A binder for this site faces a mixed chemical surface: the strands and loops of a β-sandwich, where nonpolar side chains lie among acidic, basic and amide groups. Covering a nonpolar group is generally favorable, whereas covering a polar one costs its hydration unless the binder supplies a partner. The target is a fibronectin type-III domain-containing protein from Gongylonema pulchrum, and the binder is a 63-residue miniprotein.

Target sequence: MAKNPYDVPKKTDKPEVVDWDKDHVDLEWKAPDDGGSPIEEYVVEMKDKHGNCCTQNIVFEFQVPGSETSARVGNLKEGEEYQFRIIAKNKAGYGEPSNPSDHVIAKPRHCEICF

Starting design: NNPSGDLFPRIRMSPKLRRKLIRKMKKKLSGKDYRRMLRFMENGFSSKDLRYVRETIKEVLAD

Predicted complex (target, then binder):
Amino acid sequence: MAKNPYDVPKKTDKPEVVDWDKDHVDLEWKAPDDGGSPIEEYVVEMKDKHGNCCTQNIVFEFQVPGSETSARVGNLKEGEEYQFRIIAKNKAGYGEPSNPSDHVIAKPRHCEICF
Amino acid sequence: NNPSGDLFPRIRMSPKLRRKLIRKMKKKLSGKDYRRMLRFMENGFSSKDLRYVRETIKEVLAD
Repeated sequence: MAKNPYDVPKKTDKPEVVDWDKDHVDLEWKAPDDGGSPIEEYVVEMKDKHGNCCTQNIVFEFQVPGSETSARVGNLKEGEEYQFRIIAKNKAGYGEPSNPSDHVIAKPRHCEICF
Repeated sequence: NNPSGDLFPRIRMSPKLRRKLIRKMKKKLSGKDYRRMLRFMENGFSSKDLRYVRETIKEVLAD
């Protein structure tokens, strides 16, 4: 029952929202344990929560090269709520998805104190 | 496709979202918007188109 010398990447820590504004969100995360083989890419899952009564979540995905651990998501709709997960991939496959980020609302950074 | 694949992320709709949309788009969208959304669904899109795609999805799923 010999195993490969490498496995899929370990679960990535939840991404951090490191900046936001009315039309973009910047994410950063730590590279996880790669399981013994270099990470080739990260899949960033973006959940765009809209419609409160219908469970109709809009989910987008995009890839980030494995050499990067940050992403900017632009052209967001002001006032909408978003949440993100990171999934690392190496040649053995996809690791376990991260826990979701904190919810973020696309809004001007200083609007937290003004109404 | 993108030969330089590492320049900008290409955004895709999730498989579940695509299945839901394809059933409804033909009824709800004009021919031009329908073809544009099909192209985005098949090929992905850049962040500059994200707002258009999101708003169009909301229209299609609004019922």

All structures and effects on binding described here come from computation, not from experiment.

## Variant 1: positions 14 and 45

Changing the binder's Ser14 to Val and Phe45 to Arg is expected to reduce affinity. Originally, loop residue Ser14 pairs its backbone with the target's Val59, and Phe45 rests against the target's Phe60. The variant has no reliable pose, but a charge is plausibly a poor replacement for an aromatic partner. The starting design is kept.

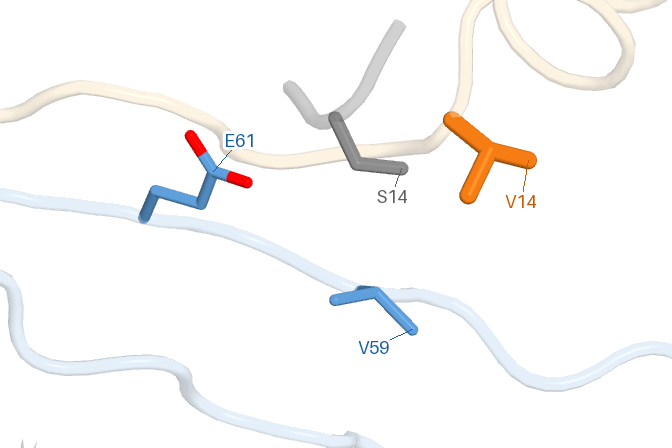
Ser14 to Val, overlaid on the earlier pose near target Val59 and Glu61, with the old side chain gray, the new one orange and target residues blue. Here and below, any dashes link polar atoms that lie close in one sampled model; the text goes by what most predictions agree on, which may be fewer bonds.

## Variant 2: positions 14 and 50

Ser14 to Pro with Leu50 to Gln also lowers the expected affinity. Leu50, in the binder's third helix, lies against the target's Met46 and Phe60. Glutamine would bring an amide to that nonpolar patch, while proline could disturb the backbone pairing with Val59. Neither inference can be checked, because the placement is uncertain.

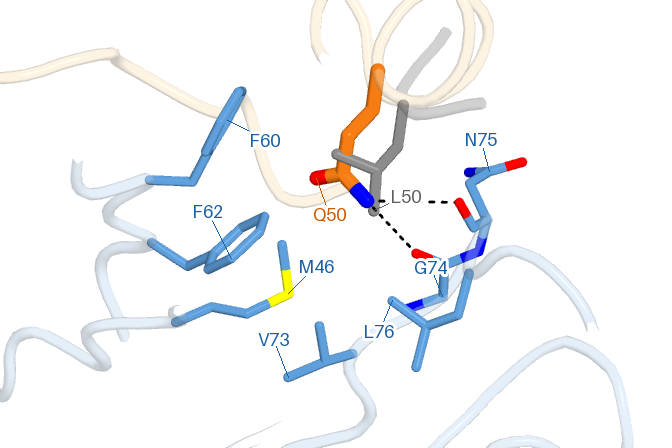
Leu50 to Gln, with target Met46, Phe60 and Leu76.

## Variant 3: positions 48 and 58

Expected affinity falls with Lys48 to Ala and Lys58 to Asn. In the starting helix, Lys48 only grazes the target's Asn75, while Lys58 contacts the target's His50 and forms a salt bridge with its Glu80. Both charges disappear, but without a dependable pose the cause is unresolved.

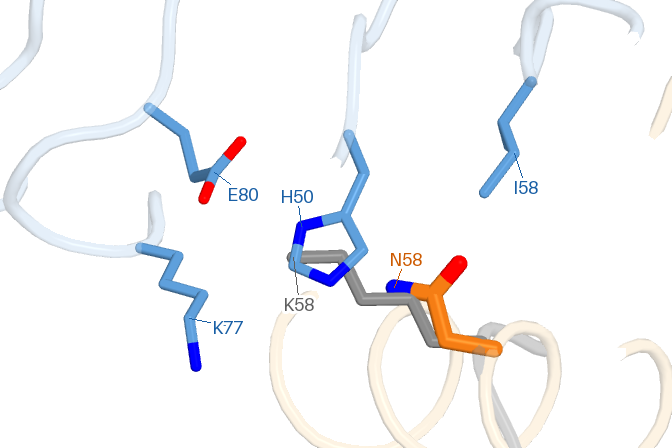
Lys58 to Asn, with target His50, Lys77 and Glu80.

## Variant 4: positions 10, 13 and 45

Arg10 to His, Met13 to Arg and Phe45 to Tyr are together expected to reduce affinity greatly. Strand residue Arg10 was marginal to the interface, but Met13 and Phe45 both touched the target's Phe60. Adding a charge and a hydroxyl around that ring may be costly, although the new arrangement is undetermined.

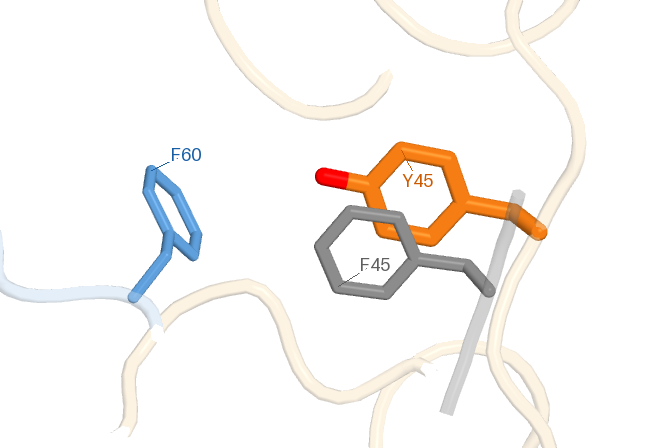
Phe45 to Tyr, overlaid on the earlier pose beside target Phe60.

## Variant 5: positions 3 and 55

With Pro3 to Ser and Glu55 to Val, affinity is expected to drop. Pro3 had no persistent contact, whereas helical Glu55 formed a salt bridge with the target's Lys77. Valine cannot pair with that charge and is a poorer helix former. Either could matter, though no trustworthy pose emerges.

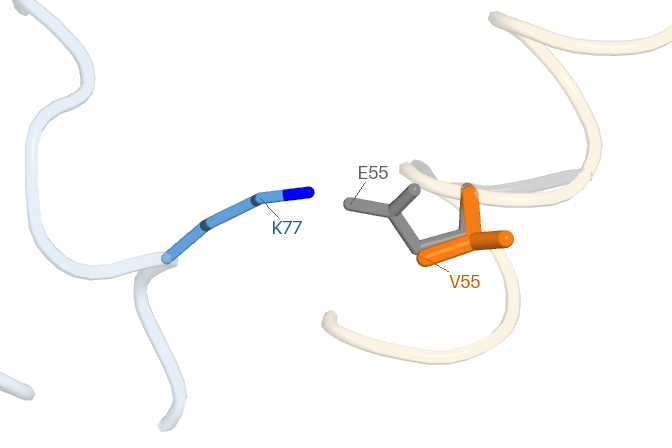
Glu55 to Val, overlaid on the earlier pose beside target Lys77.

## Variant 6: positions 10 and 12

Arg10 to Asn plus Arg12 to Met is expected to weaken binding. In the binder's strand, Arg10 brushed the target and Arg12 paired its backbone with the target's Glu61. Methionine could make the same bond, so the old contacts do not explain the result, and the new ones are uncertain.

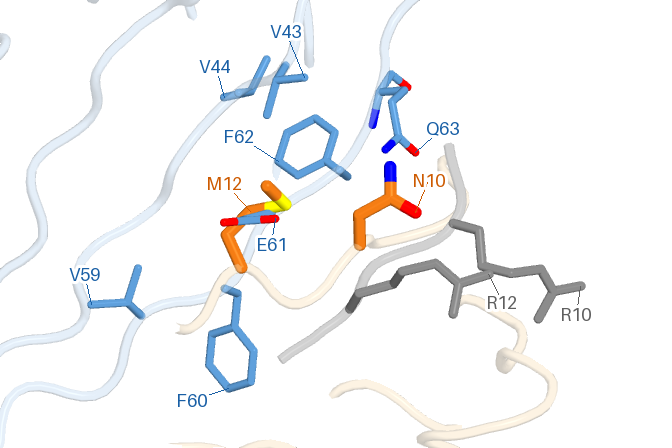
Arg10 to Asn and Arg12 to Met, overlaid on the earlier pose near target Val59 through Gln63.

## Variant 7: positions 10, 50 and 57

A large loss of affinity is expected from Arg10 to Ser, Leu50 to Trp and Ile57 to Asn. Tryptophan may crowd the space Leu50 occupied against the target's Met46 and Phe60. Asparagine puts a polar group where Ile57 met the target's Ile58 and Phe60. No convincing pose results, and the starting design remains the best design so far.

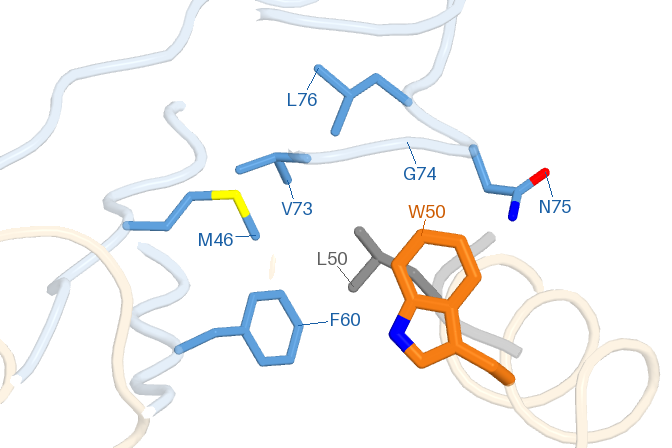
Leu50 to Trp, overlaid on the earlier pose near target Met46, Phe60 and Leu76.

## Variant 8: positions 17, 54 and 58

Leu17 to Met, Arg54 to Met and Lys58 to Arg are expected to enhance affinity greatly. Position 54 gives up a salt bridge with the target's Asp48 and instead nestles against its Phe60, Leu76 and Tyr82, surroundings that suit a nonpolar chain. Met17, in the first helix, still contacts the target's Ile58. Arg58 retains the Glu80 salt bridge and adds a hydrogen bond to His50.

The binder also shifts, changing the register of its strand. Arg10 now pairs backbones with the target's Glu61, while Arg12 replaces Ser14 opposite Val59 and forms a salt bridge with the target's Glu45. Met13 leaves Phe60. No single substitution can be credited, and all three are carried forward.

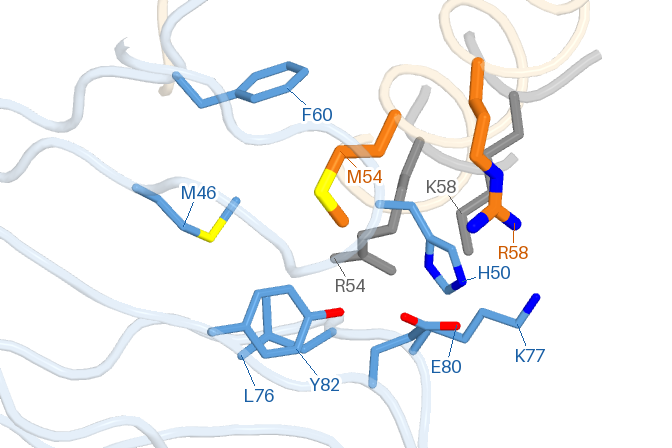
Arg54 to Met and Lys58 to Arg, with target His50, Phe60, Leu76, Glu80 and Tyr82.

## Variant 9: positions 2 and 48

Asn2 to Tyr and Lys48 to Tyr leave expected affinity about the same. Where Asn2 grazed the target's Arg72, Tyr2 lies against Asp26 and Ser70 through Arg72 and hydrogen-bonds to Glu28. Position 48 loses its backbone hydrogen bond to the target's Asn75. The effects may cancel or may both be small, and neither substitution is kept.

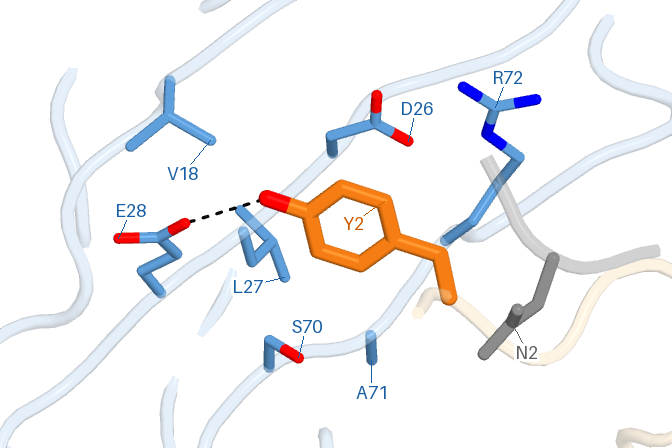
Asn2 to Tyr near target Asp26, Glu28 and Arg72, with the old binder overlaid on the new pose.

## Variant 10: positions 9 and 11

Pro9 to Phe with Ile11 to Val is expected to enhance affinity. Both positions keep their target partners, Phe62 for loop position 9 and Phe60 for strand position 11. A phenyl ring may cover Phe62 better, and valine is well suited to a strand. Elsewhere, an unfavorable approach of Arg12 to the target's Arg85 disappears, as do Leu50's contact with Phe62 and Arg58's hydrogen bond to His50. This becomes the best design so far.

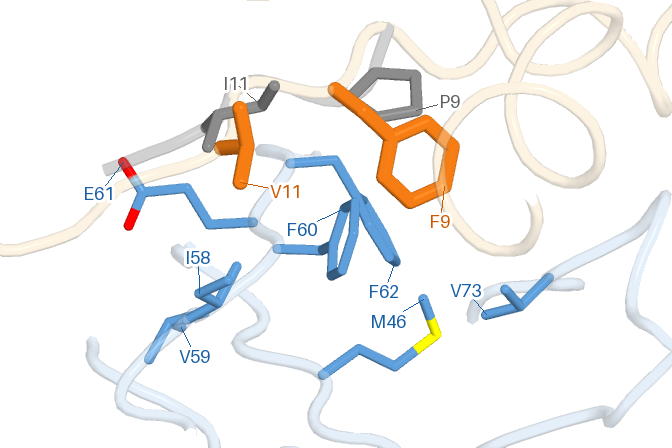
Pro9 to Phe and Ile11 to Val, with target Phe60, Phe62 and Val73.

## Variant 11: positions 53 and 58

Little change in affinity is expected from Val53 to Met and Arg58 to Leu. Met53 largely loses the contact valine made with the target's Phe60. Leu58 still touches His50 but cannot pair with Glu80, suggesting that this salt bridge is dispensable here. Met17 gains contact with the target's Gln56. The variant is set aside.

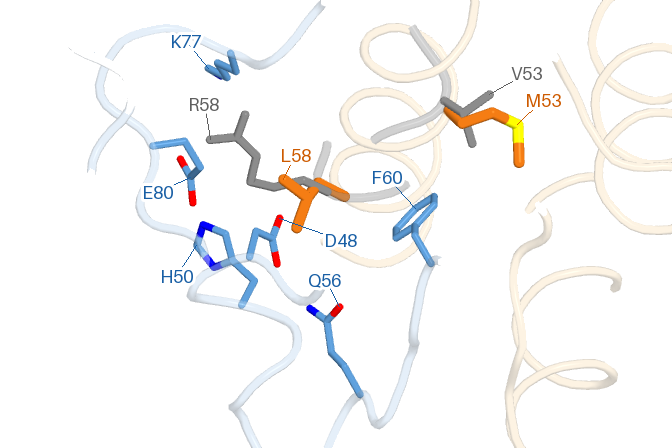
Val53 to Met and Arg58 to Leu, with target His50, Phe60 and Glu80.

## Variant 12: positions 54 and 58

Expected affinity rises with Met54 to Ile and Arg58 to Glu. Ile54 stays against the target's Phe60 and Tyr82 and exchanges Leu76 for Lys77. Glu58 abandons His50 and the Glu80 salt bridge to pair with Lys77, despite lying near Glu80's like charge. Lysine's hydrocarbon stem and charged tip plausibly suit this nonpolar and acidic pair.

Elsewhere, Phe9 reaches the target's Val73, Met17 reaches Gln56, and Arg51 pairs backbones with Asn75. Both substitutions are adopted, and later variants are compared with this design.

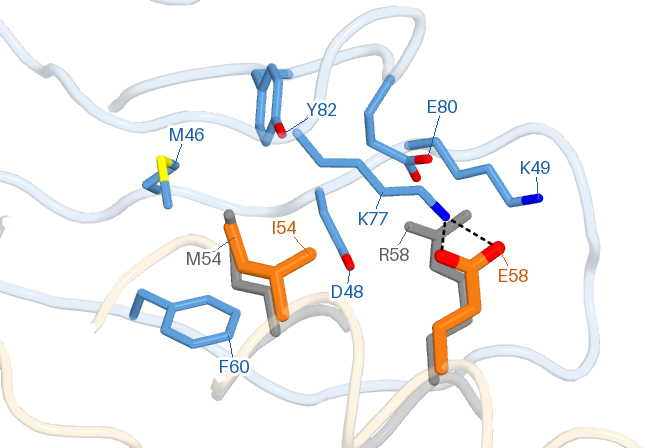
Met54 to Ile and Arg58 to Glu, with target Phe60, Lys77, Glu80 and Tyr82.

## Variant 13: positions 4, 5 and 47

Ser4 to Tyr, Gly5 to Ser and Ser47 to Gln are expected to be roughly neutral. Previously unengaged, position 4 now touches the target's Gly74, while position 5 stays free. Gln47 preserves the backbone hydrogen bond to Asn75 and adds a bond to Gly74's backbone, but Met17 loses Gln56. These peripheral additions bring no net predicted benefit and are dropped.

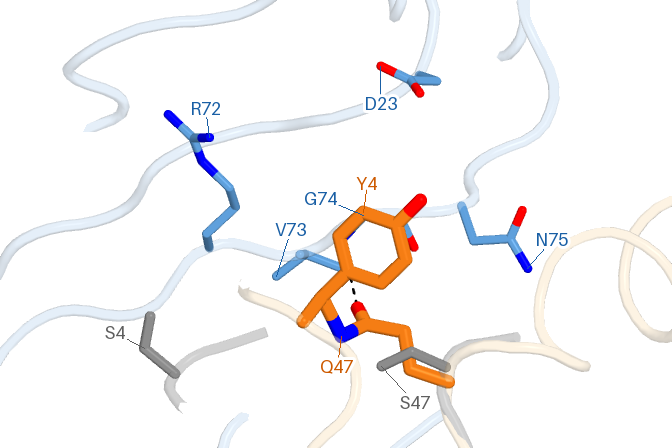
Ser4 to Tyr and Ser47 to Gln, with target Gly74 and Asn75.

## Variant 14: positions 12 and 48

Arg12 to Ser and Lys48 to Ser hardly alter expected affinity. Position 12 loses its salt bridges with the target's Glu45 and Glu61 and its packing against Val59. Both serines, however, preserve the backbone hydrogen bonds, to Val59 and Asn75 respectively. The ion pairs apparently contribute little, perhaps because water competes for them. The design is unchanged.

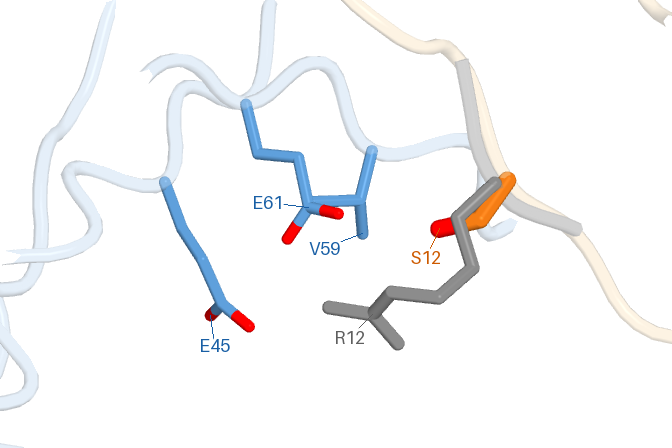
Arg12 to Ser, with target Glu45, Val59 and Glu61.

## Variant 15: positions 50 and 57

Leu50 to Phe and Ile57 to Val are expected to reduce affinity sharply. Phe50 keeps the target's Met46 and Phe60 and adds Leu76, but the shorter Val57 scarcely reaches the target's Ile58. Contacts of Phe9 with Val73 and Ile54 with Lys77 vanish, along with a hydrogen bond from Arg51 to Asn75. Both substitutions are nonpolar, so shape is the likely problem.

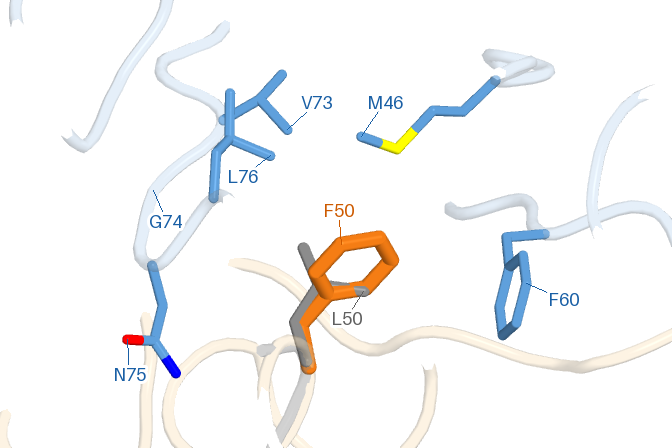
Leu50 to Phe, with target Met46, Phe60 and Leu76.

## Variant 16: positions 12 and 51

Affinity is expected to decline with Arg12 to Phe and Arg51 to Gln. Phe12 keeps only the backbone pairing with the target's Val59. Helical Arg51 had hydrogen-bonded to the target's Asn75 and Leu76 backbone and packed against Asn75 and Lys77. Gln51 retains only a bond to Asn75's backbone and the Lys77 contact.

Ser47 gains a bond to Asn75, but Phe9, Lys48 and Val53 each lose an interaction. Since serine was tolerated at position 12, position 51 is the likelier cause, though it is not isolated.

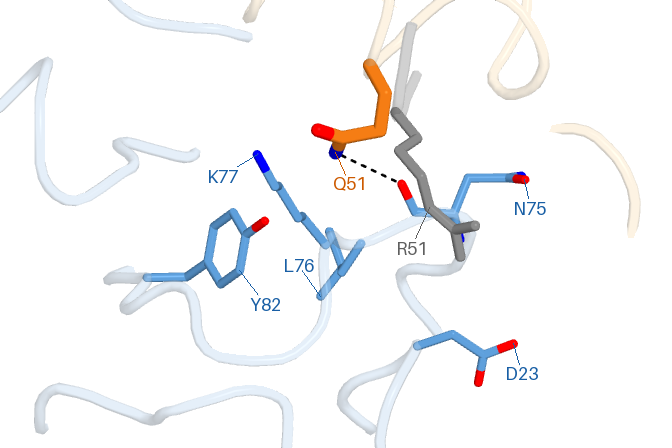
Arg51 to Gln, with target Asn75, Leu76 and Lys77.

## Variant 17: positions 7 and 51

Leu7 to Ser with Arg51 to Thr brings a steep fall in expected affinity. Loop residue Leu7 covered the target's Phe62 and Val73, whereas serine reaches only Phe62. Thr51 keeps just a hydrogen bond to the Asn75 backbone. Lys48 also loses its bond to Asn75, and Val53 leaves Phe60. Both shorter side chains probably leave the interface less well filled.

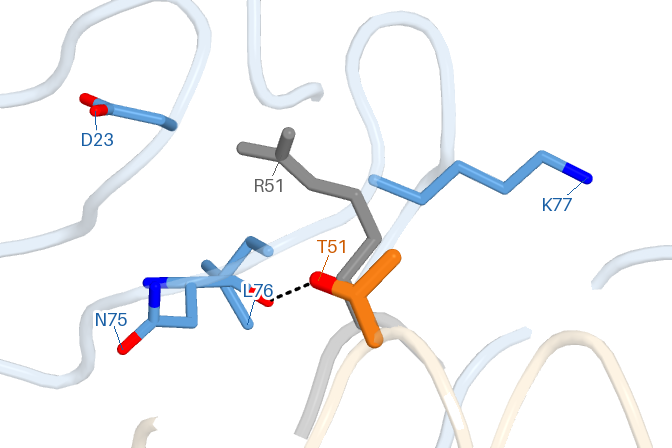
Arg51 to Thr, with target Asn75, Leu76 and Lys77.

## Variant 18: positions 8 and 17

No appreciable change in affinity is expected from Phe8 to His and Met17 to Gln. Either ring at position 8 merely skims the target's Glu61 through Gln63. Gln17 keeps Gln56 but loses the target's Ile58, suggesting that this edge tolerates polar residues. Neither substitution is retained.

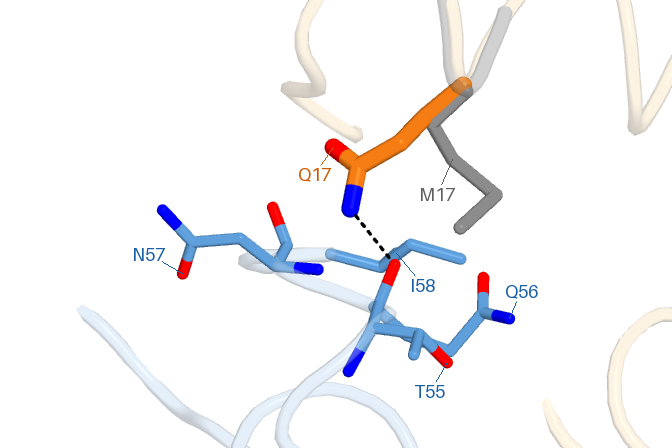
Met17 to Gln, with target Gln56 and Ile58.

## Variant 19: positions 10 and 13

Arg10 to Ile and Met13 to Trp are expected to reduce affinity. Ile10 maintains the backbone pairing with the target's Glu61, but Trp13 only brushes Asn57 and Ile58, where methionine lay snugly against Ile58. Phe9 loses Val73, and Arg12 loses its Glu45 salt bridge and Val59 packing. The bulky indole may unsettle the neighboring strand.

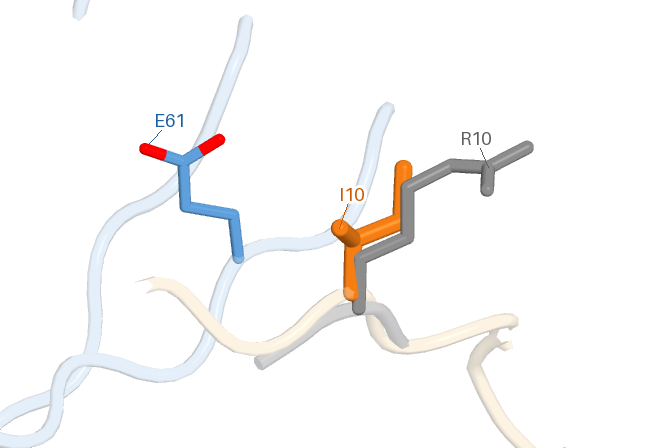
Arg10 to Ile, beside target Glu61.

## What the predictions favor

The best design overall is variant 12, which carries Pro9 to Phe, Ile11 to Val, Leu17 to Met, Arg54 to Ile and Lys58 to Glu. Its interface is modelled with confidence, and its expected affinity is far above that of the starting design.

Final design: NNPSGDLFFRVRMSPKMRRKLIRKMKKKLSGKDYRRMLRFMENGFSSKDLRYVIETIEEVLAD

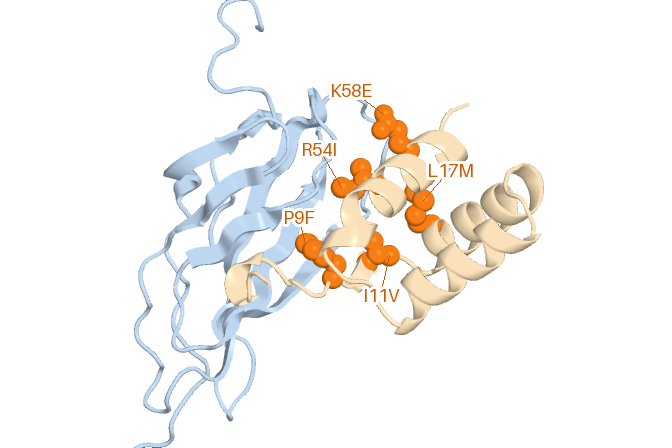
The final complex, with the target pale blue, the binder pale orange and side chains that differ from the start as orange spheres.

The predictions favor nonpolar coverage of the target's Phe60, supplied by binder Val11, Phe45, Leu50, Val53 and Ile54. Binder Leu7 and Phe9 extend this surface over the target's Phe62 and Val73, while Met13 and Ile57 cover its Ile58. Around this core, they favor backbone pairing of binder positions 10 and 12 with the target's Glu61 and Val59, a long hydrogen-bonding arginine at 51 for the Asn75 loop, and glutamate at 58 facing Lys77 alongside Ile54.

Because substitutions were made in groups, the cautions are inferences. The predictions disfavor polar groups at binder positions 7, 13, 45, 50 and 57, large aromatics at 13 or 50, and shorter side chains at 51 or 57. Extra contacts from the binder's N-terminus, and the salt bridges at position 12, appear to offer little.